User: A lone tryptophan sits among the charged helix residues at this site on the bacterial toxin RelE. I have an antibody Fv modelled against it.

Target: MRIIAVKNLKEFWERHPQAKNSLKSWHDETKKANWNNTQDIKKRYIRADFLKNNRVIFDISGNRCRLVVEINYNFKIVFIKFIGTHKEYEEIDPEMINEY

Starting design: VH: EVQLQESGPSLVKPSQTLSLTCSVTGDLSEFDDLSWIRKFPGNKLEYMGYISNDGIKYYHPSLKSRISITRDTSKNQYYLQLNSVTTEDTATYYCARDLQKYWGQGTSVTVSS VL: DIVLTQSPATLSVTPGDSVSLSCRASQSVSDYLHWYQQKSHESPRLLIKYTTQSVSGIPSRFSGSGSGTDFTLSINSVETEDFGMYFCQQRHGKRYTFGGGTKLEIK

Computed backbone of the complex, before any changes:
């Protein structure tokens, strides 16, 4: 997949260094992946949550990091829409957030 | 280890295009960006925009109609273009990388007739 | 845009004094608040990142505190090399802004 707005991963792990290795692993795996549908994602990320508008929530670094993406399956693009702590995630609307 | 150097004209006439180059030593990582910031007379800083290594660009809304940020990866150079300049664009221009941890020396640009 | 208001505009001190510089945001920026120093004829230098985090090569007399909308840069025992401009910056979302600056000068 092509991943867009990846600098925001670095913004987060600079704030939370313990998430760095897990986020880099997610990035490297997702970059190599060829996801056609939600089932392809679920095979790898069994605890991922699927929302409307092709949005997916990943739990990264032992549930310390919530990563919200939007996926275009036709163009194989993953748009990073939000990254934050569990507490910060509770303050946003994961279906509507678009600050990146 | 990382060095940045701004270059370009020190004097530009009103209504012309300001073109600046940032030469970078060492490659940006996949997660880095290259930012442009300017400092006006009177010590006010303005964040102008960035280009990230994944091709995402951001421009400050006040500049969006006039600004372009581009790169040449073969030369490891980054470019700022600012169209239709006025005397209000007189400033010192900086490039910066790694979430603005590393800055160039700056280049002073005067816009006058 | 998120407006950052720095106070005081100018702070006159004697070397050895301890000082606090204020930065207030018009809305919450979480921990995405950074502090820069700029001396005459030099480029800005990052002092504190993400509100409280130290930066390699920066003297330990610099420290940051605060959260949300109210932030403070503290300089314990100011040295003569510390005189210059101090700016806060927020990087919450994509609309990055700087404060208007505080000038630290010798009394």
């Amino acid at each position: 997949m092509r991943i867009i707005a990846v600098k925001n991963l670095k913004e987060f792990w600079e704030r939370h260094p313990q998430a760095k290795n897990s986020l880099k692993s997610w990035h490297d795996e997702t970059k190599k992946a060829n996801w056609n549908n939600t089932q392809d994602i679920k095979k790898r990320y069994i605890r991922a949550d699927f929302l409307k508008n092709n949005r997916v929530i990943f739990d990264i670094s032992g549930n310390r990091c919530r990563l919200v993406v939007e996926i275009n399956y036709n163009f194989k693009i993953v748009f990073i829409k939000f990254i934050g702590t569990h507490k910060e995630y509770e303050e946003i609307d994961p279906e509507m957030i678009n600050e990146y | 280890e990382v060095q940045l150097q701004e270059s370009g004209p020190s004097l530009v006439k009103p209504s012309q295009t300001l073109s600046l180059t940032c030469s970078v030593t060492g490659d940006l990582s996949e997660f880095d960006d290259l930012s442009w910031i300017r400092k006006f007379p009177g010590n006010k800083l303005e964040y102008m925009g960035y280009i990230s290594n994944d091709g995402i660009k951001y421009y400050h809304p006040s500049l969006k109609s006039r600004i372009s940020i581009t790169r040449d990866t073969s030369k490891n150079q980054y470019y700022l273009q600012l169209n239709s300049v006025t005397t209000e664009d007189t400033a010192t221009y900086y490039c910066a990388r790694d979430l603005q941890k590393y800055w160039g020396q700056g280049t002073s640009v005067t816009v006058s007739s | 845009d998120i407006v950052l208001t720095q106070s005081p505009a100018t702070l006159s001190v004697t070397p050895g004094d301890s000082v606090s510089l204020s930065c207030r945001a018009s809305q919450s920026v979480s921990d995405y608040l950074h502090w820069y120093q700029q001396k005459s004829h030099e480029s800005p230098r990052l002092l504190i990142k993400y509100t409280t985090q130290s930066v390699s090569g920066i003297p330990s007399r610099f420290s940051g505190s605060g959260s949300g909308t109210d932030f403070t840069l503290s300089i314990n025992s100011v040295e003569t090399e510390d005189f210059g401009m101090y700016f806060c910056q927020q990087r919450h979302g994509k609309r990055y802004t700087f404060g208007g600056g505080t000038k630290l000068e010798i009394k």

How should I read the results?

Advisor: Every structure and outcome is a computer prediction, not a measurement. Numbering is sequential along each chain, and residues without a heavy-chain or light-chain label are the target's.

The tryptophan is W13. Initially the heavy chain meets it, along with K7, K10, H27 and the strand around I4, while the light chain faces E11, E14 and R15.

User: What happens with heavy-chain F31Y, D54E and Q100M?

Advisor: Together they are expected to help, and are carried forward. In CDR-H1, the tyrosine keeps phenylalanine's contacts with V6, K10, W13 and H27, reaches K24, and hydrogen-bonds to H27 in place of heavy-chain E30. In CDR-H2, heavy-chain E54 loses the aspartate's bond to the A5 backbone, and heavy-chain M100 makes no lasting contact. The hydroxyl is a plausible cause, but is not tested alone.

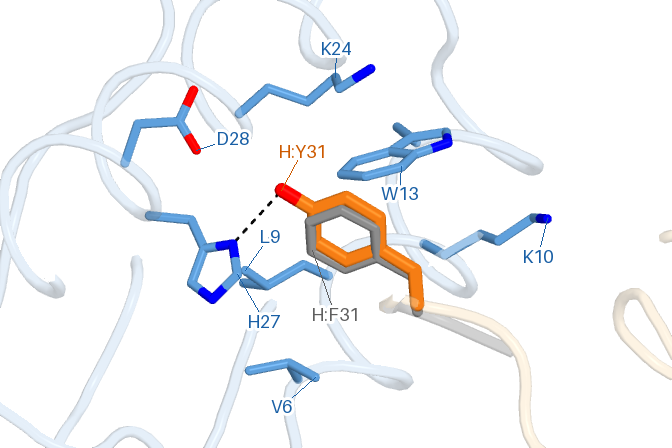
Heavy-chain F31Y near W13, K24 and H27, with the old side chain gray, the new one orange and target residues blue. Each close-up shows one of several predicted models, with close polar atoms joined by dashes; the discussion ignores those that don't recur across predictions.

User: And heavy-chain Y31F, D33Y and L99D?

Advisor: This trial is predicted to destabilize the complex. Heavy-chain F31 cannot hydrogen-bond to H27, and heavy-chain Y33 trades the K7 salt bridge for a hydrogen bond to E11. In CDR-H3, heavy-chain D99 pairs with K10 but puts negative charge beside E11. The salt bridges from heavy-chain D32 to K10 and light-chain R91 to E11 also disappear.

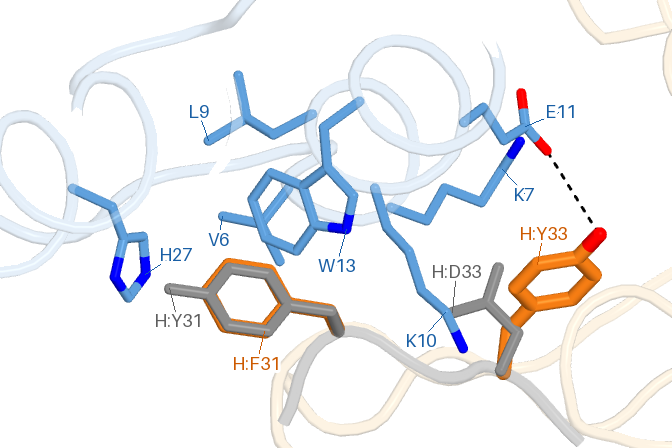
Heavy-chain Y31F and D33Y with K7, E11, W13 and H27.

User: What about heavy-chain Y31S and D32E with light-chain Y50R?

Advisor: They are expected to hurt badly. No reliable binding arrangement emerges, so I can only reason from the old contacts. Serine is too small to cover V6 and W13, glutamate lengthens a partner of K10, and arginine replaces a CDR-L2 ring lying against E11, E14 and R15, possibly repelling R15.

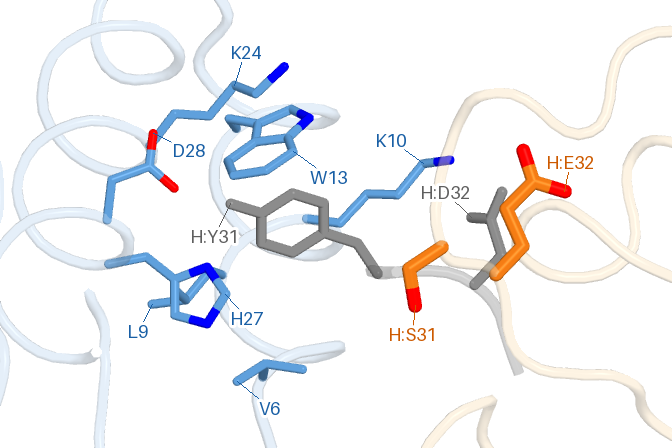
Heavy-chain Y31S and D32E near K10 and W13, laid onto the earlier design's pose.

User: How do light-chain K49Y, Y50H and Y96F fare?

Advisor: The prediction is a strongly destabilized complex, with the antibody's placement uncertain. The mutations remove the framework lysine's salt bridge to E14, shrink the ring hydrogen-bonded to E11, and delete the CDR-L3 hydroxyl bonded to K7. Their effects cannot be separated.

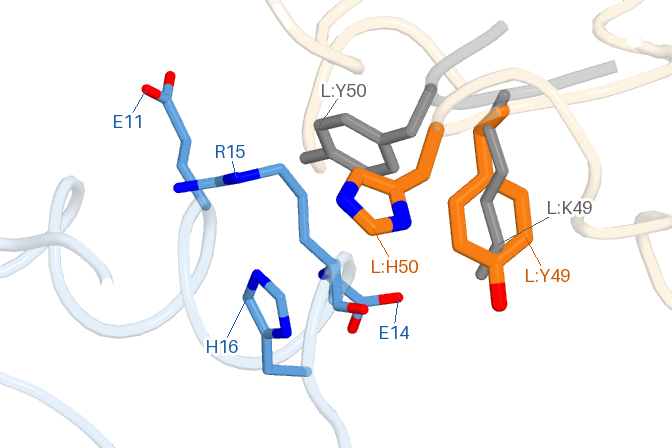
Light-chain Y50H and K49Y beside E11, E14 and R15.

User: What of heavy-chain E30Q and D33G with light-chain Y50L?

Advisor: Expect these to hurt greatly. The model finds no convincing fit. The heavy chain loses the charges paired with K31 and K7, and leucine cannot reproduce the tyrosine's hydrogen bonds to E11, so lost polar pairing is a likely explanation.

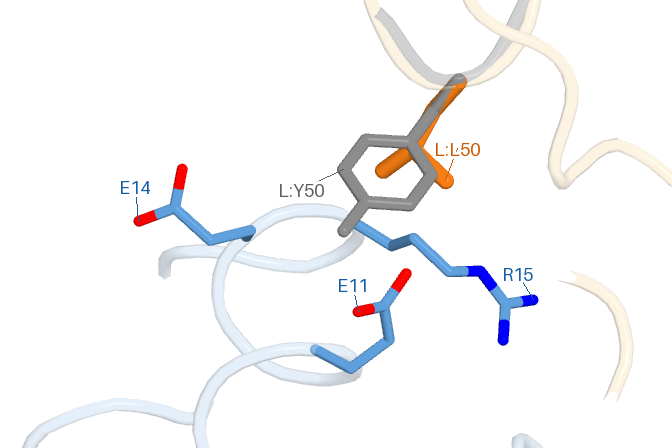
Light-chain Y50L near E11, E14 and R15, laid onto the earlier design's pose.

User: And heavy-chain S52T with light-chain Y96H?

Advisor: The pair is predicted to stabilize the complex and becomes the best design so far. Serine had no stable contact, whereas threonine rests against A5 and K7, perhaps filling a gap with its methyl group. Heavy-chain E30 also no longer crowds the like-charged D28. The histidine gives up the hydrogen bond to K7, which therefore seems dispensable.

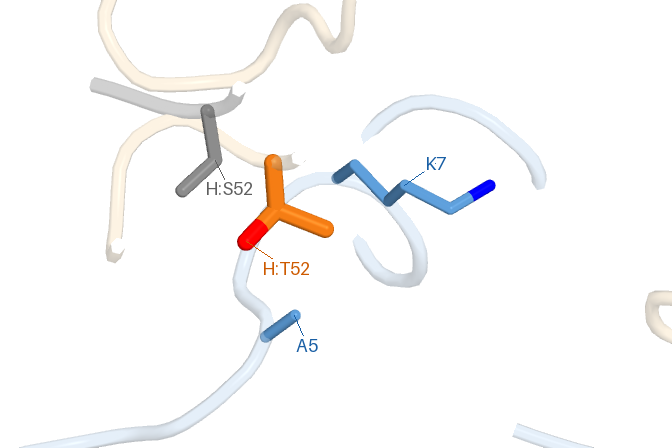
Heavy-chain S52T beside A5 and K7.

User: What do heavy-chain Y31E and light-chain D31E do?

Advisor: They are expected to hurt severely. The light-chain glutamate preserves the CDR-L1 salt bridge to R15. The heavy-chain glutamate still meets V6, K10 and W13 but loses H27. That points toward the missing ring, since a carboxylate is a poor match for valine and tryptophan.

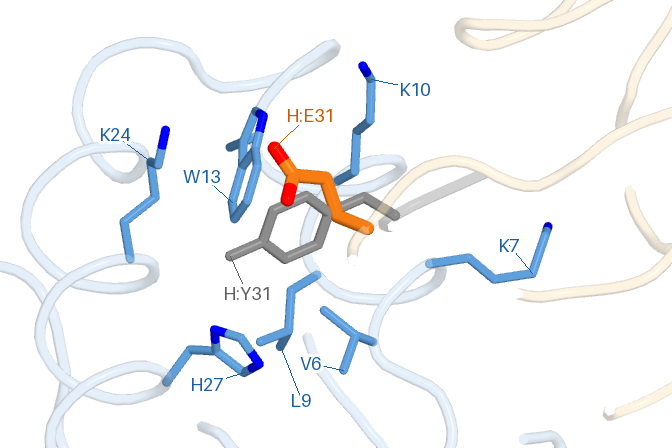
Heavy-chain Y31E among V6, K10, W13 and H27.

User: How about heavy-chain D98G and L99Q with light-chain H92K?

Advisor: This set is expected to help and is kept. Glycine gives up a salt bridge and only grazes K10, glutamine retains E11 from leucine's wider contacts, and neither residue at light-chain 92 engages the target. These contacts do not explain the gain.

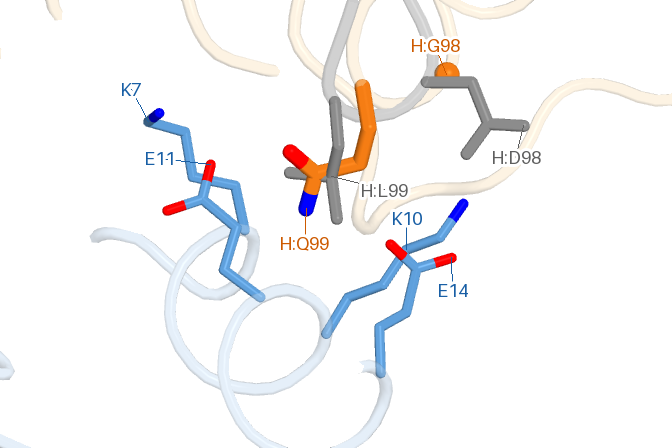
Heavy-chain L99Q and D98G near K10, E11 and E14.

User: And heavy-chain Y31F and D33N with light-chain K49R?

Advisor: A large destabilization is predicted. Arginine maintains the salt bridge to E14, but phenylalanine drops the hydrogen bond to H27, and asparagine touches K7 without a charge to pair with it. Those losses seem to outweigh removing a negative charge near E11.

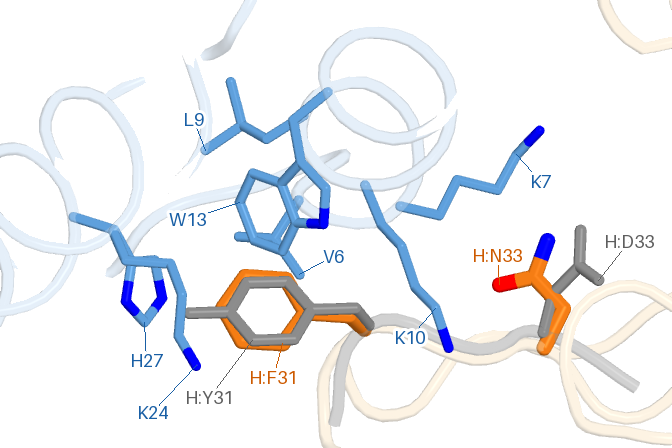
Heavy-chain Y31F and D33N with K7, W13 and H27.

User: What comes of heavy-chain G98R with light-chain S30W and Y50I?

Advisor: They are expected to hurt considerably, leaving no dependable bound structure. Arginine may repel K10, tryptophan may crowd R15, which serine merely brushed, and isoleucine cannot hydrogen-bond to the E11 backbone as tyrosine did.

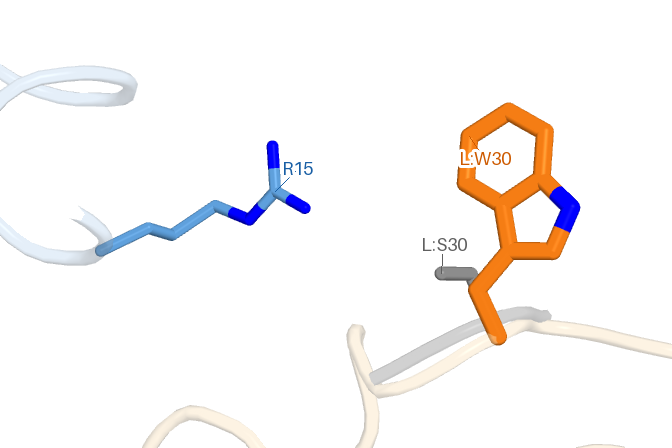
Light-chain S30W beside R15, laid onto the earlier design's pose.

User: What about heavy-chain I56L and light-chain Y32F?

Advisor: Predicted stability is essentially unchanged, so the best design so far stays. Leucine keeps the I4 contact and adds A5, while phenylalanine lies against R15 without tyrosine's hydrogen bond. Either both are tolerated or their effects cancel.

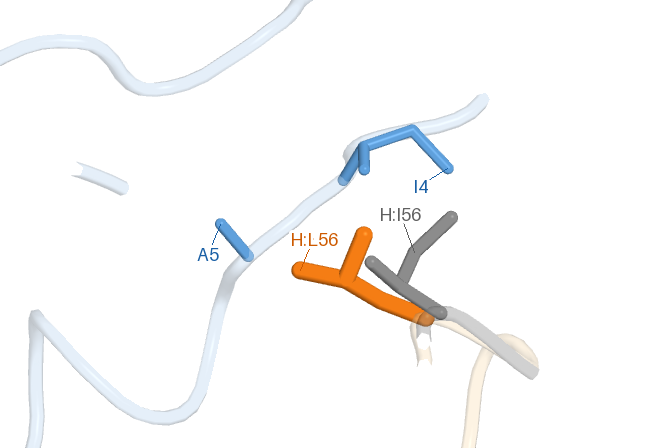
Heavy-chain I56L next to I4 and A5.

User: And heavy-chain Y31G, Y50L and E54L?

Advisor: These are predicted to destabilize the complex sharply, and no trustworthy arrangement appears. They strip away the rings against W13 and K7. They also replace a glutamate that by now lies along I4 and A5 and hydrogen-bonds to the V6 backbone, something leucine's side chain cannot do.

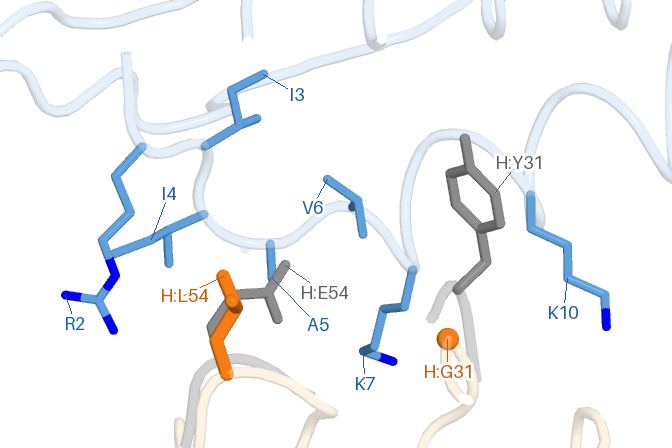
Heavy-chain E54L and Y31G near I4, A5, V6 and K10, laid onto the earlier design's pose.

User: How do heavy-chain Y58F and light-chain V29I and H96Y turn out?

Advisor: They are expected to help, giving a new best design so far. The first two positions make no persistent target contact before or after, and the restored tyrosine only skims K7. Heavy-chain Q99 gains a hydrogen bond to E11 and heavy-chain E30 settles against H27, so the benefit may be indirect.

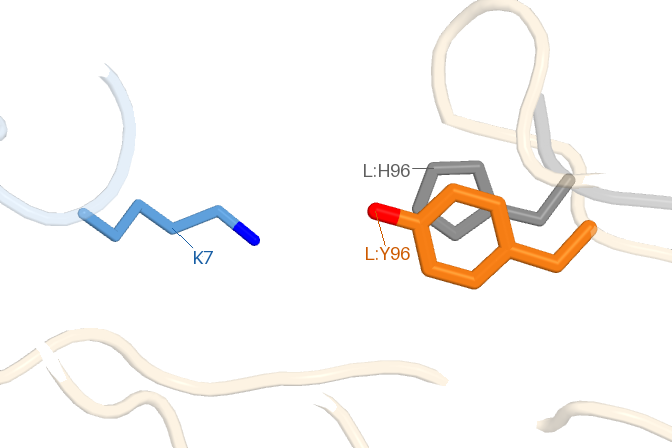
Light-chain H96Y near K7.

User: What happens with heavy-chain E54D and G98D plus light-chain Y32N?

Advisor: The complex is predicted to be much less stable. Asparagine loses the tyrosine's hold on R15. Heavy-chain D54 bonds to the A5 and V6 backbone but loses R2. Heavy-chain D98 regains the K10 salt bridge while heavy-chain Q99 lets go of K10, suggesting they compete for it.

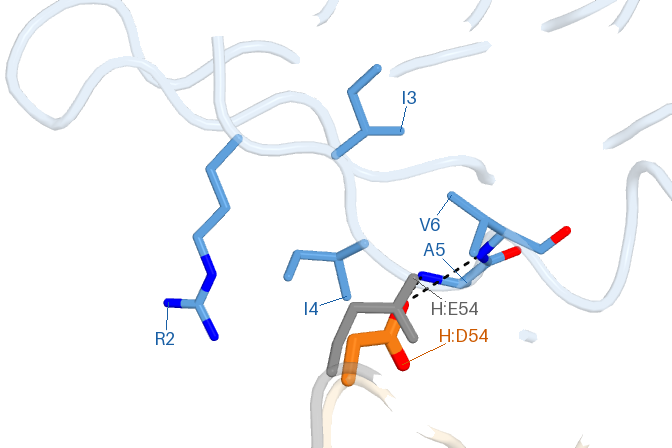
Heavy-chain E54D along R2, I4, A5 and V6.

User: And heavy-chain Y31F, E54D and Q99L?

Advisor: This combination is expected to hurt. Phenylalanine loses K24 and the H27 hydrogen bond, and aspartate again loses R2. Leucine touches K10, E11 and E14 but cannot replace glutamine's hydrogen bonds to K10 and E11. Polar partners seem to suit this charged surface better.

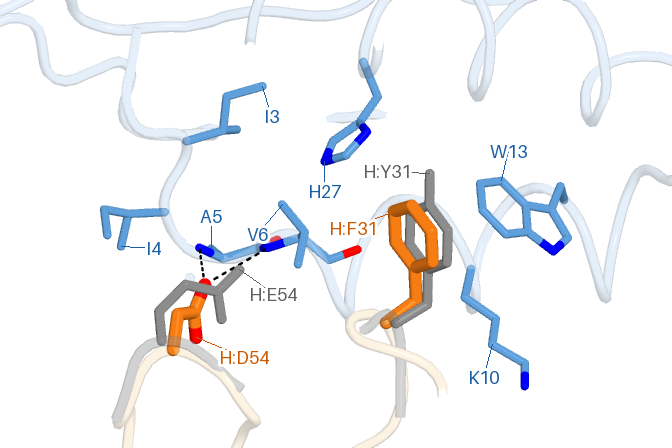
Heavy-chain Y31F and E54D with I4, A5, W13 and H27.

User: Which design is best overall?

Advisor: The one from trial 13, predicted to be far more stable in complex than the start, with a confidently modelled interface. It carries heavy-chain F31Y, S52T, D54E, Y58F, D98G, L99Q and Q100M, plus light-chain V29I and H92K.

Final design: VH: EVQLQESGPSLVKPSQTLSLTCSVTGDLSEYDDLSWIRKFPGNKLEYMGYITNEGIKFYHPSLKSRISITRDTSKNQYYLQLNSVTTEDTATYYCARGQMKYWGQGTSVTVSS VL: DIVLTQSPATLSVTPGDSVSLSCRASQSISDYLHWYQQKSHESPRLLIKYTTQSVSGIPSRFSGSGSGTDFTLSINSVETEDFGMYFCQQRKGKRYTFGGGTKLEIK

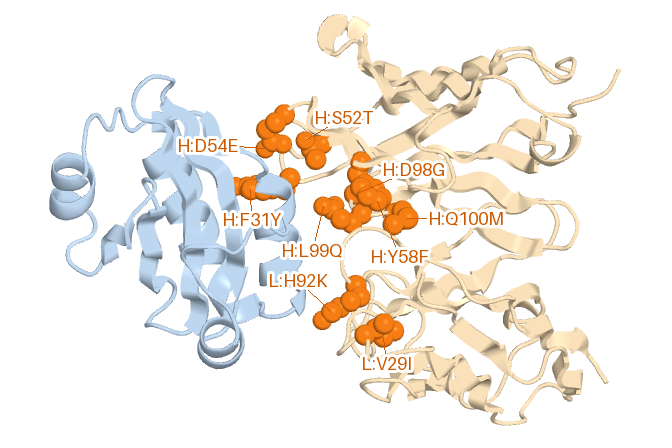
The final complex, with the target pale blue, the binder pale orange and side chains that differ from the start as orange spheres.

User: So what does this target want from a binder?

Advisor: The mutations came in groups, so single-position advice is inference. On the heavy chain, the predictions favor tyrosine at 31, covering V6 and W13 and bonding to H27, with acids at 30, 32 and 33 for K31, K10 and K7. They favor tyrosine at 50 against K7, threonine at 52 by A5, glutamate at 54 along the strand, a branched hydrophobic residue at 56 on I4, and glycine at 98 beside a glutamine at 99 that links K10 and E11.

On the light chain, they favor an acid at 31 and an aromatic ring at 32 for R15, a positive charge at 49 for E14, and tyrosine at 50 across E11, E14 and R15.

Avoid replacing heavy-chain Y31 or light-chain Y50, or neutralizing heavy-chain D33. Every trial that includes such a change is predicted to destabilize the complex.